# Reading an antibody interface on a DUF2004 protein

The starting design is an antibody Fv that sits over a short helix and its neighbouring loops on a DUF2004 domain-containing protein from Planctomycetota. The target sequence may be just one domain of that protein.

Target: MNANLIETARRSILSAGIQSEDYPGIGLFVSHHIDELPADYWMNQTGTAKPSADAILNLLEAMEIDDEEADLDEEGEMVIDFTLPGEATQYLLSVTLDSDGQVSDIDMES

Starting design: VH: QVQLQETGGGLVQPGASMKLSCKASGFTFTEYNIYWVRQRPGQGLEWVAWIEPADGETDYNDKVKGRATITRDTSSNTAYLQMSSLTSEDTAVYYCARRIVPSNYWGQGTTVTVSS VL: DIVLTQTPLTLPVSPGQRATISCRASQSLKSVNINFLQWYQQKPGQPPKLLVYWASRLVSGVPARFSGSGSGTDFTLTIHPVEPEDFATYFCQQSTNGSYTFGGGTKLEIK

Here is the predicted structure of the unmutated complex.
Amino acid sequence: MNANLIETARRSILSAGIQSEDYPGIGLFVSHHIDELPADYWMNQTGTAKPSADAILNLLEAMEIDDEEADLDEEGEMVIDFTLPGEATQYLLSVTLDSDGQVSDIDMES
Amino acid sequence: QVQLQETGGGLVQPGASMKLSCKASGFTFTEYNIYWVRQRPGQGLEWVAWIEPADGETDYNDKVKGRATITRDTSSNTAYLQMSSLTSEDTAVYYCARRIVPSNYWGQGTTVTVSS
Amino acid sequence: DIVLTQTPLTLPVSPGQRATISCRASQSLKSVNINFLQWYQQKPGQPPKLLVYWASRLVSGVPARFSGSGSGTDFTLTIHPVEPEDFATYFCQQSTNGSYTFGGGTKLEIK
């Protein structure tokens, strides 16, 4: 997995943020998990029971992707999935990168 | 780099008060709870108190409630632990810590000795 | 108040052997598929050092000879093989309810 593409994808989520009209899945991801994960999870991961949206998004970890699957997109697109540490959720934020390495989509997935 | 440094320990008489300081650097002070944890000689670790520096919310171990106050000064990135009515049971090394997983940071500790 | 009971209090081992340290919680530490239990190492005159978090996750830079396991109320720290620098005191610690209690400690001693 290309570390530069992972960093590009991670920064795209942070830059767009929870108020993105183009990528409303970011805001949905944050609001869903604020409500569903216990205060202890947030205390352990962020040091507060009431983390900001940015603190939550900064916790995101890229999931490992089989390199062969990453190369199989017919349009040259690559999807990098992010989730919260600890396997605490089934939900992902999926970033789609086009063949030029530019972000084309960010969406909440399950 | 993240650093926490405790000061204010020393020899005190029973019944006296103490005030310990925890100076933080290398991170955004208001984003993380600061914990005080103590260790009596030859014994295990015991949490004492924590504070959220942004809003000043606190909690205390029941063993020190009523005699302990944890405060902070966000302009100097410093947390304080003040305890009164000290006894020999309060003799310990006092650590401050920023405790999140996996990024757990502790100071080197300051020793308080309560002797008659 | 969650009580953590560690056994044994003292564990004599020789370098190269396996050390197994147990921590039992008075109530389950499991929530959202996470066990809120940590393991720390402490050497004399030093602050505690985090080794394992959430029961089984190794902190970056901690040698692979350390491993944590267990779920709910019963947890184990295993060191195999024990190296000379591993002789220290080990504490489990729970991170629920905002009142982060520690076990009584296990002193790993050279046999």

Numbering runs sequentially along each chain, with no antibody scheme. All structures and binding effects here come from computer prediction, not from experiments.

The light chain covers target L37 and P38, helix residues D40, Y41, M43, N44 and Q45, and the loop at P85 and G86. Heavy-chain CDR-H3 lies along target N44 to T46, while CDR-H1 and CDR-H2 reach M43 and the loop from G47 to K50. Each round makes one change to the current lead, initially this design.

## Beside the helix and its approach

Problem: Round 1 makes heavy-chain Y35L in CDR-H1. How does the design fare?

Solution: Computed binding goes down sharply. The tyrosine only grazes target M43, and with leucine the model cannot place the antibody reliably. The ring may support the surrounding loops in a way the smaller side chain cannot.

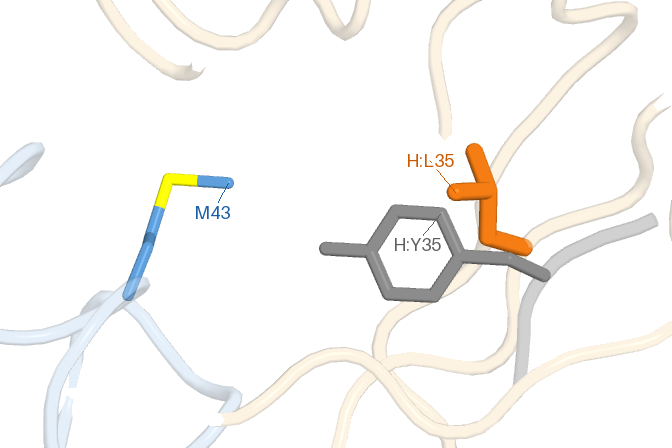
Heavy-chain Y35L is shown near target M43, with the old side chain gray, the new one orange and target residues blue. Each close-up shows one of several predicted models, with close polar atoms joined by dashes; a bond that most other predictions lack is treated as absent in the text.

Problem: What does light-chain T96N, in CDR-L3, do in round 2?

Solution: It is expected to hurt badly. Threonine brushes target D40, while asparagine leaves the binding mode uncertain. Both are small and polar, and this faint contact does not explain the drop.

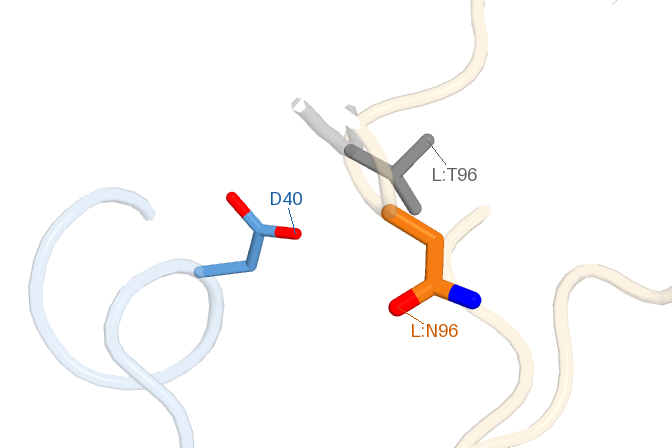
Light-chain T96N is shown with target D40.

Problem: Round 3 tries light-chain Y100R, also in CDR-L3. What follows?

Solution: The variant is a much poorer predicted binder. Tyrosine rests against target M43, but arginine yields no dependable complex. A flexible, charged side chain is probably a poor substitute for a ring beside this nonpolar methionine.

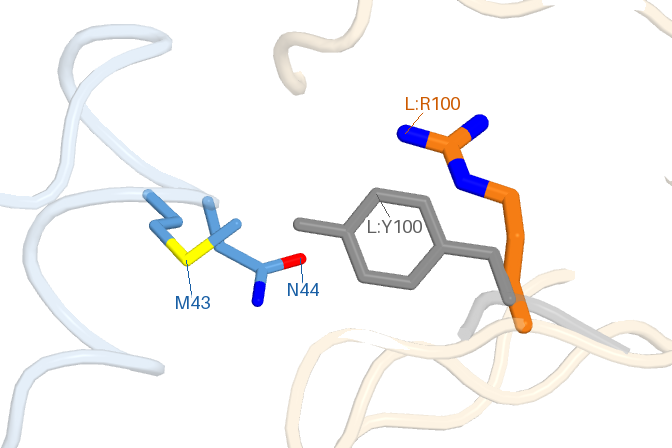
Light-chain Y100R is shown with target M43 and N44.

Problem: How does light-chain S31H, in CDR-L1, perform in round 4?

Solution: It underperforms in silico. Serine lies just within reach of target P38, and with histidine no trustworthy arrangement emerges. The larger ring may be hard to accommodate there.

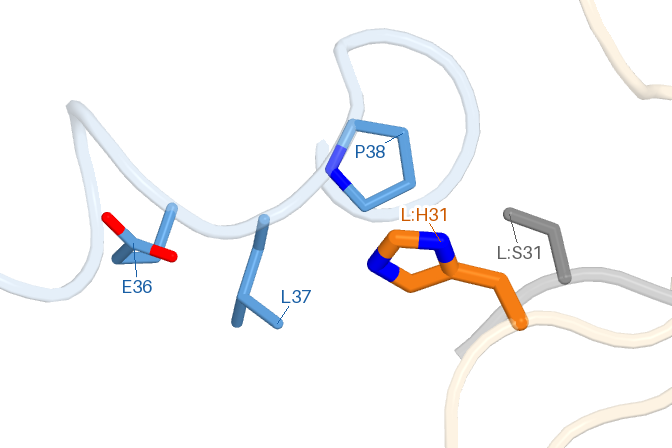
Light-chain S31H is shown with target E36, L37 and P38.

Problem: Round 5 makes light-chain T96R in CDR-L3. What happens to binding?

Solution: Computed binding stays about level, and the change is not kept. Arginine turns a faint touch on target D40 into a salt bridge, but the backbone of light-chain N97 loses its hydrogen bond to that same aspartate. The gain and loss may cancel.

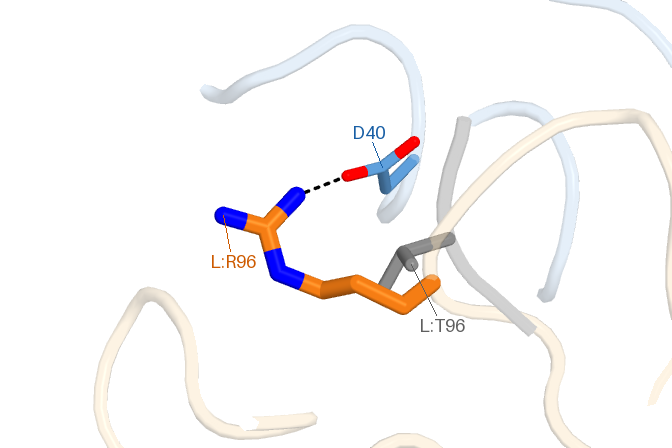
Light-chain T96R is shown with target D40.

## The helix end and the loops on either side

Problem: In round 6, how does heavy-chain Y32P in CDR-H1 compare?

Solution: It outperforms the starting design in silico and becomes the current lead. Tyrosine skims target T46 and G47, whereas proline has no lasting contact. Heavy-chain P53 now meets G47, and heavy-chain R99 hydrogen-bonds to its backbone. Heavy-chain N33 loses its hydrogen bonds to G47, and heavy-chain E57 its salt bridge with target K50. Proline restricts the backbone, so the benefit may come from loop shape.

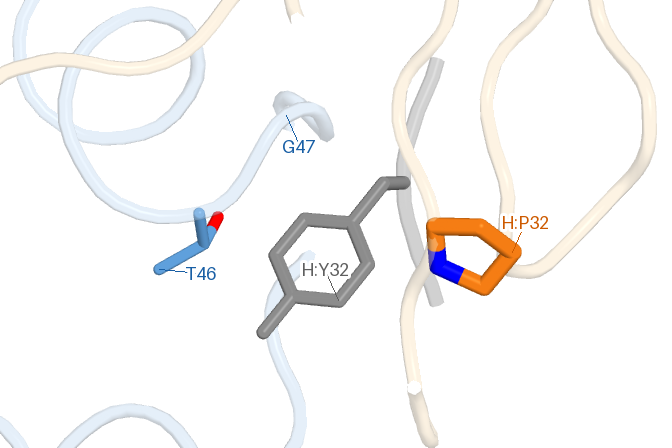
Heavy-chain Y32P is shown with target T46 and G47.

Problem: What is the effect of light-chain Y100F, in CDR-L3, in round 7?

Solution: It is predicted to diminish binding greatly. In the current lead, tyrosine makes only marginal contact with target M43, yet with phenylalanine the model finds no convincing placement. Only the hydroxyl is removed, which suggests a ring alone is insufficient.

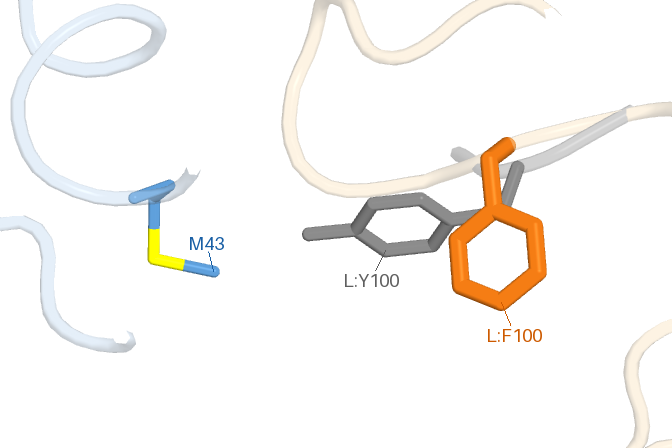
Light-chain Y100F is shown with target M43.

Problem: Round 8 introduces heavy-chain D55Y in CDR-H2. Does it help or hurt?

Solution: It is expected to hurt severely. Aspartate sits at the fringe of target K50, and tyrosine leaves the complex poorly defined. A small acid plausibly suits that positive lysine better than a bulky, neutral ring.

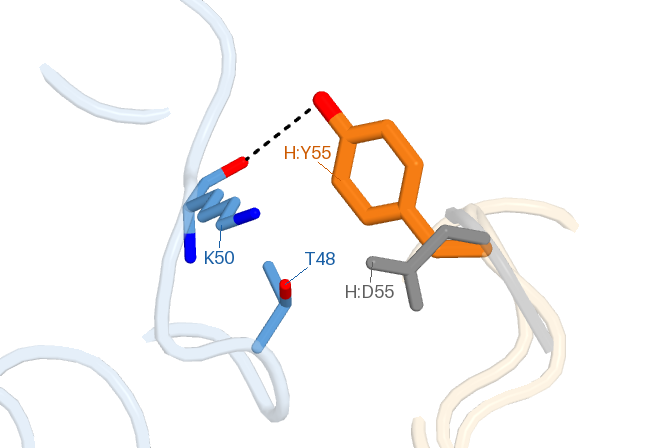
Heavy-chain D55Y is shown with target T48 and K50.

Problem: Round 9 tests light-chain V32L in CDR-L1. What is the result?

Solution: Computed binding falls steeply. Valine nestles against target P38, while leucine gives no reliable fit. Both are hydrophobic, but leucine branches farther from the backbone, so shape is the likely issue.

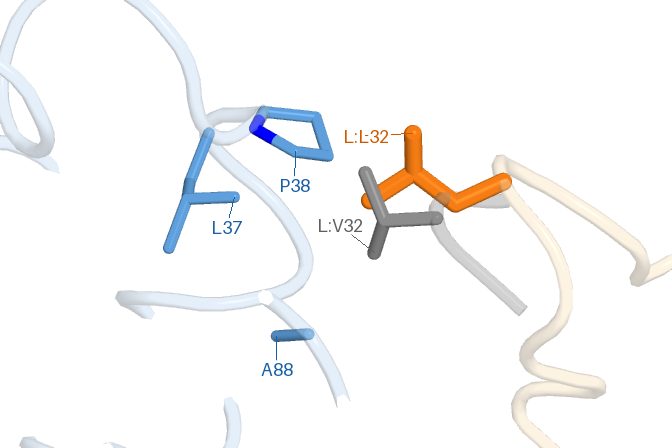
Light-chain V32L is shown with target L37, P38 and A88.

Problem: How does heavy-chain E52Q, in CDR-H2, fare in round 10?

Solution: It underperforms by a wide margin in silico. Glutamate lies against target M43 and T48 and hydrogen-bonds to the backbone of A49, whereas glutamine just hydrogen-bonds to T48. At target G47, heavy-chain N33 regains its hydrogen bonds while heavy-chain P53 and R99 let go. Heavy-chain I100 shifts from target N44 to G47. The two side chains are similar in size, so the negative charge may matter, perhaps because target K50 is near.

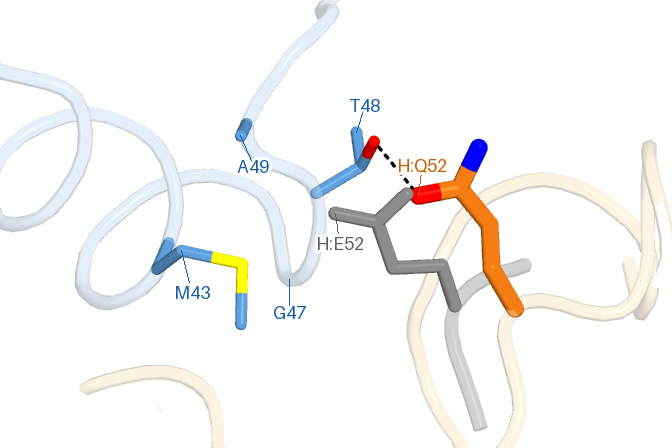
Heavy-chain E52Q is shown with target M43, G47, T48 and A49.

Problem: Round 11 makes light-chain N33E in CDR-L1. Which way does binding move?

Solution: Computed binding goes down. Neither residue holds a stable contact with the target, so contacts offer no explanation. Repulsion from this acidic target is one possibility.

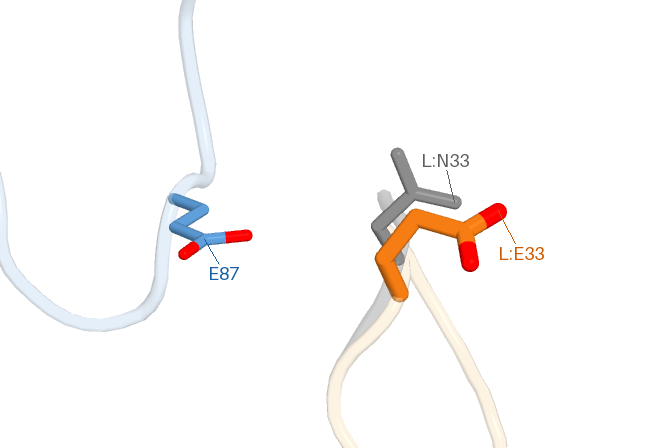
Light-chain N33E is shown with target E87.

Problem: What does light-chain V32I, in CDR-L1, do in round 12?

Solution: It is predicted to boost binding and joins the current lead. Isoleucine keeps valine's contact with target P38 and also reaches Y41, although heavy-chain R99 loses its hydrogen bond to target G47. Unlike leucine, isoleucine retains valine's branch next to the backbone, which probably preserves the fit while adding nonpolar surface.

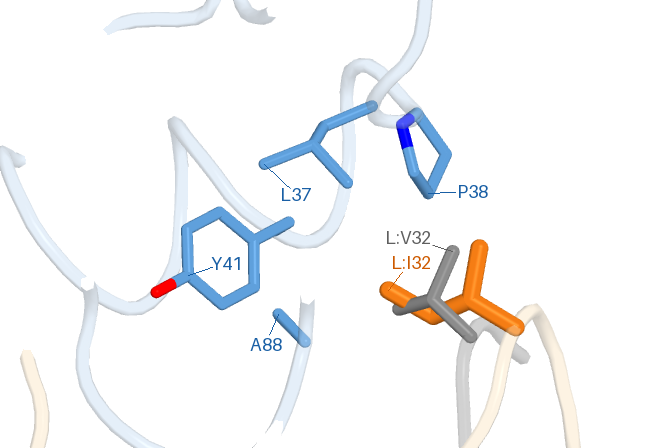
Light-chain V32I is shown with target L37, P38, Y41 and A88.

Problem: Round 13 tries heavy-chain E52L in CDR-H2. How does it compare?

Solution: The variant is a poorer predicted binder. Leucine still touches target T48 but cannot make glutamate's hydrogen bond to it. Heavy-chain N33 gains a backbone bond with target G47, while heavy-chain W50 leaves target M43 and light-chain Y100 loses a hydrogen bond to target N44. Glutamine bonds to T48 and still fares badly, so the missing charge is the likelier common cause.

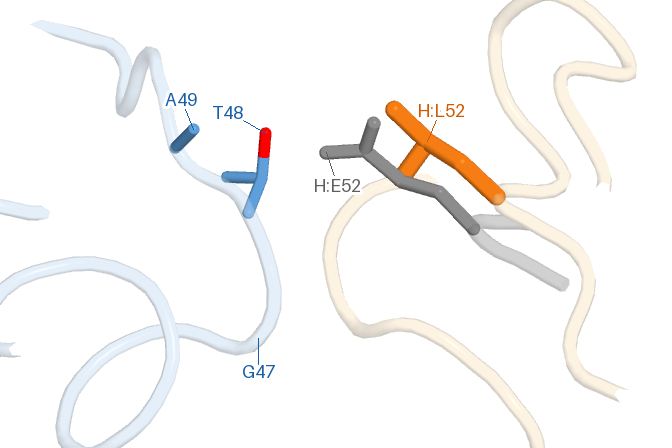
Heavy-chain E52L is shown with target G47, T48 and A49.

## The CDR3 loops over the helix

Problem: In round 14, what comes of heavy-chain V101L in CDR-H3?

Solution: Predicted binding is essentially unchanged, so valine stays. Both residues lean on target N44 and use their backbone to hydrogen-bond with N44 and Q45, which probably explains the tolerance. Heavy-chain R99 regains its bond to target G47, while N44 loses its contact with heavy-chain I100 and its bond with light-chain Y100.

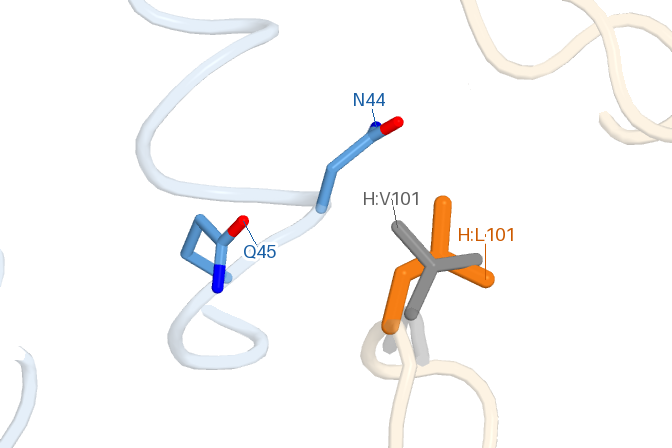
Heavy-chain V101L is shown with target N44 and Q45.

Problem: Round 15 makes light-chain Y100L in CDR-L3. What is the outcome?

Solution: It is expected to hurt greatly. Tyrosine hydrogen-bonds to target N44, whereas leucine makes no persistent contact, and heavy-chain W50 slips off target M43. That bond disappears harmlessly in round 14, so tyrosine may also be needed to shape the site where the two antibody chains meet.

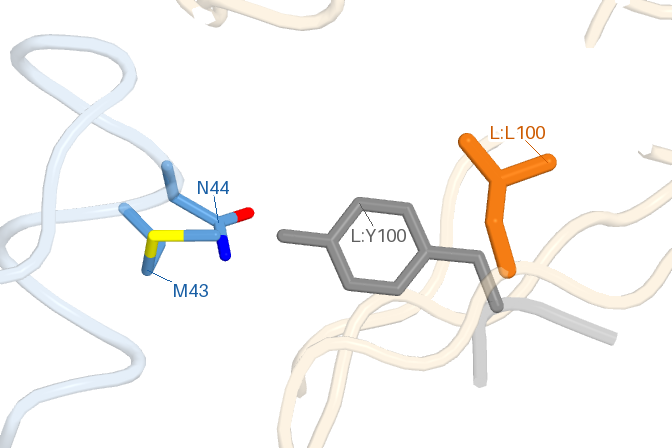
Light-chain Y100L is shown with target M43 and N44.

Problem: How does heavy-chain R99L, in CDR-H3, perform in round 16?

Solution: The variant is a better predicted binder and becomes the current lead. Arginine only brushes target M43, and leucine has no regular contact. Heavy-chain N33 now rests on M43 and restores its backbone bond with target G47, while heavy-chain W50 leaves M43 and light-chain Y100 loses its bond to target N44. Removing a long, charged side chain may let the neighbouring loops settle more favorably.

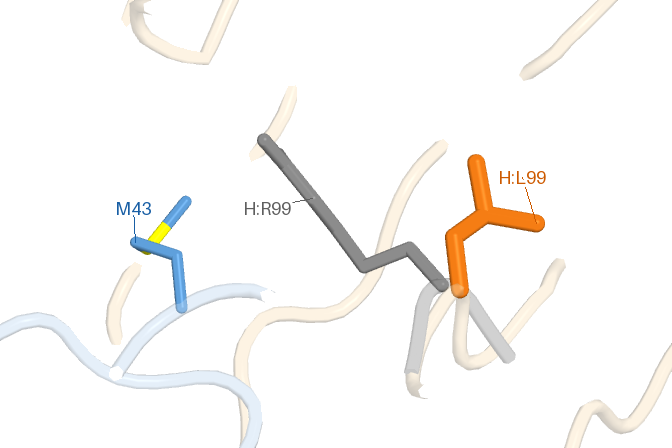
Heavy-chain R99L is shown with target M43.

## What this target wants

The best design carries heavy-chain Y32P and R99L with light-chain V32I. It far outperforms the starting design in silico, and its interface is predicted with confidence.

Final design: VH: QVQLQETGGGLVQPGASMKLSCKASGFTFTEPNIYWVRQRPGQGLEWVAWIEPADGETDYNDKVKGRATITRDTSSNTAYLQMSSLTSEDTAVYYCARLIVPSNYWGQGTTVTVSS VL: DIVLTQTPLTLPVSPGQRATISCRASQSLKSININFLQWYQQKPGQPPKLLVYWASRLVSGVPARFSGSGSGTDFTLTIHPVEPEDFATYFCQQSTNGSYTFGGGTKLEIK

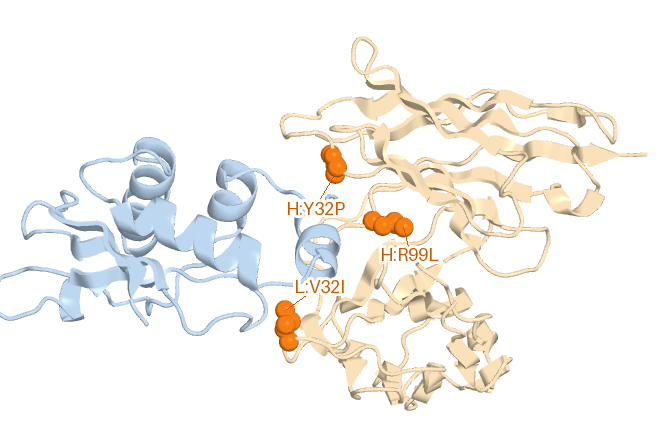
The whole final complex is shown with the target pale blue, the binder pale orange and the side chains that differ from the start as orange spheres.

The predictions favor enclosing target N44, with hydrogen bonds from light-chain W54 and S95 and the backbone of heavy-chain V101, where leucine is also tolerated. Nonpolar light-chain I32, I34, F36 and W54 cover target Y41, and heavy-chain I100 lies on N44 and T46. Of these positions, only light-chain 32 and heavy-chain 101 are tested, and the former favors isoleucine's particular shape.

Along the following loop, heavy-chain N33 bonds to the target G47 backbone, and acids are favored at heavy-chain 52 and 55, which in the final model hydrogen-bond to T48 and form a salt bridge with K50, respectively. Proline at heavy-chain 32 and leucine at heavy-chain 99 appear to help indirectly.

The predictions argue against replacing the tyrosines at heavy-chain 35 and light-chain 100 or neutralizing those acids. In the light chain, they also disfavor histidine at 31, leucine at 32, glutamate at 33 and asparagine at 96.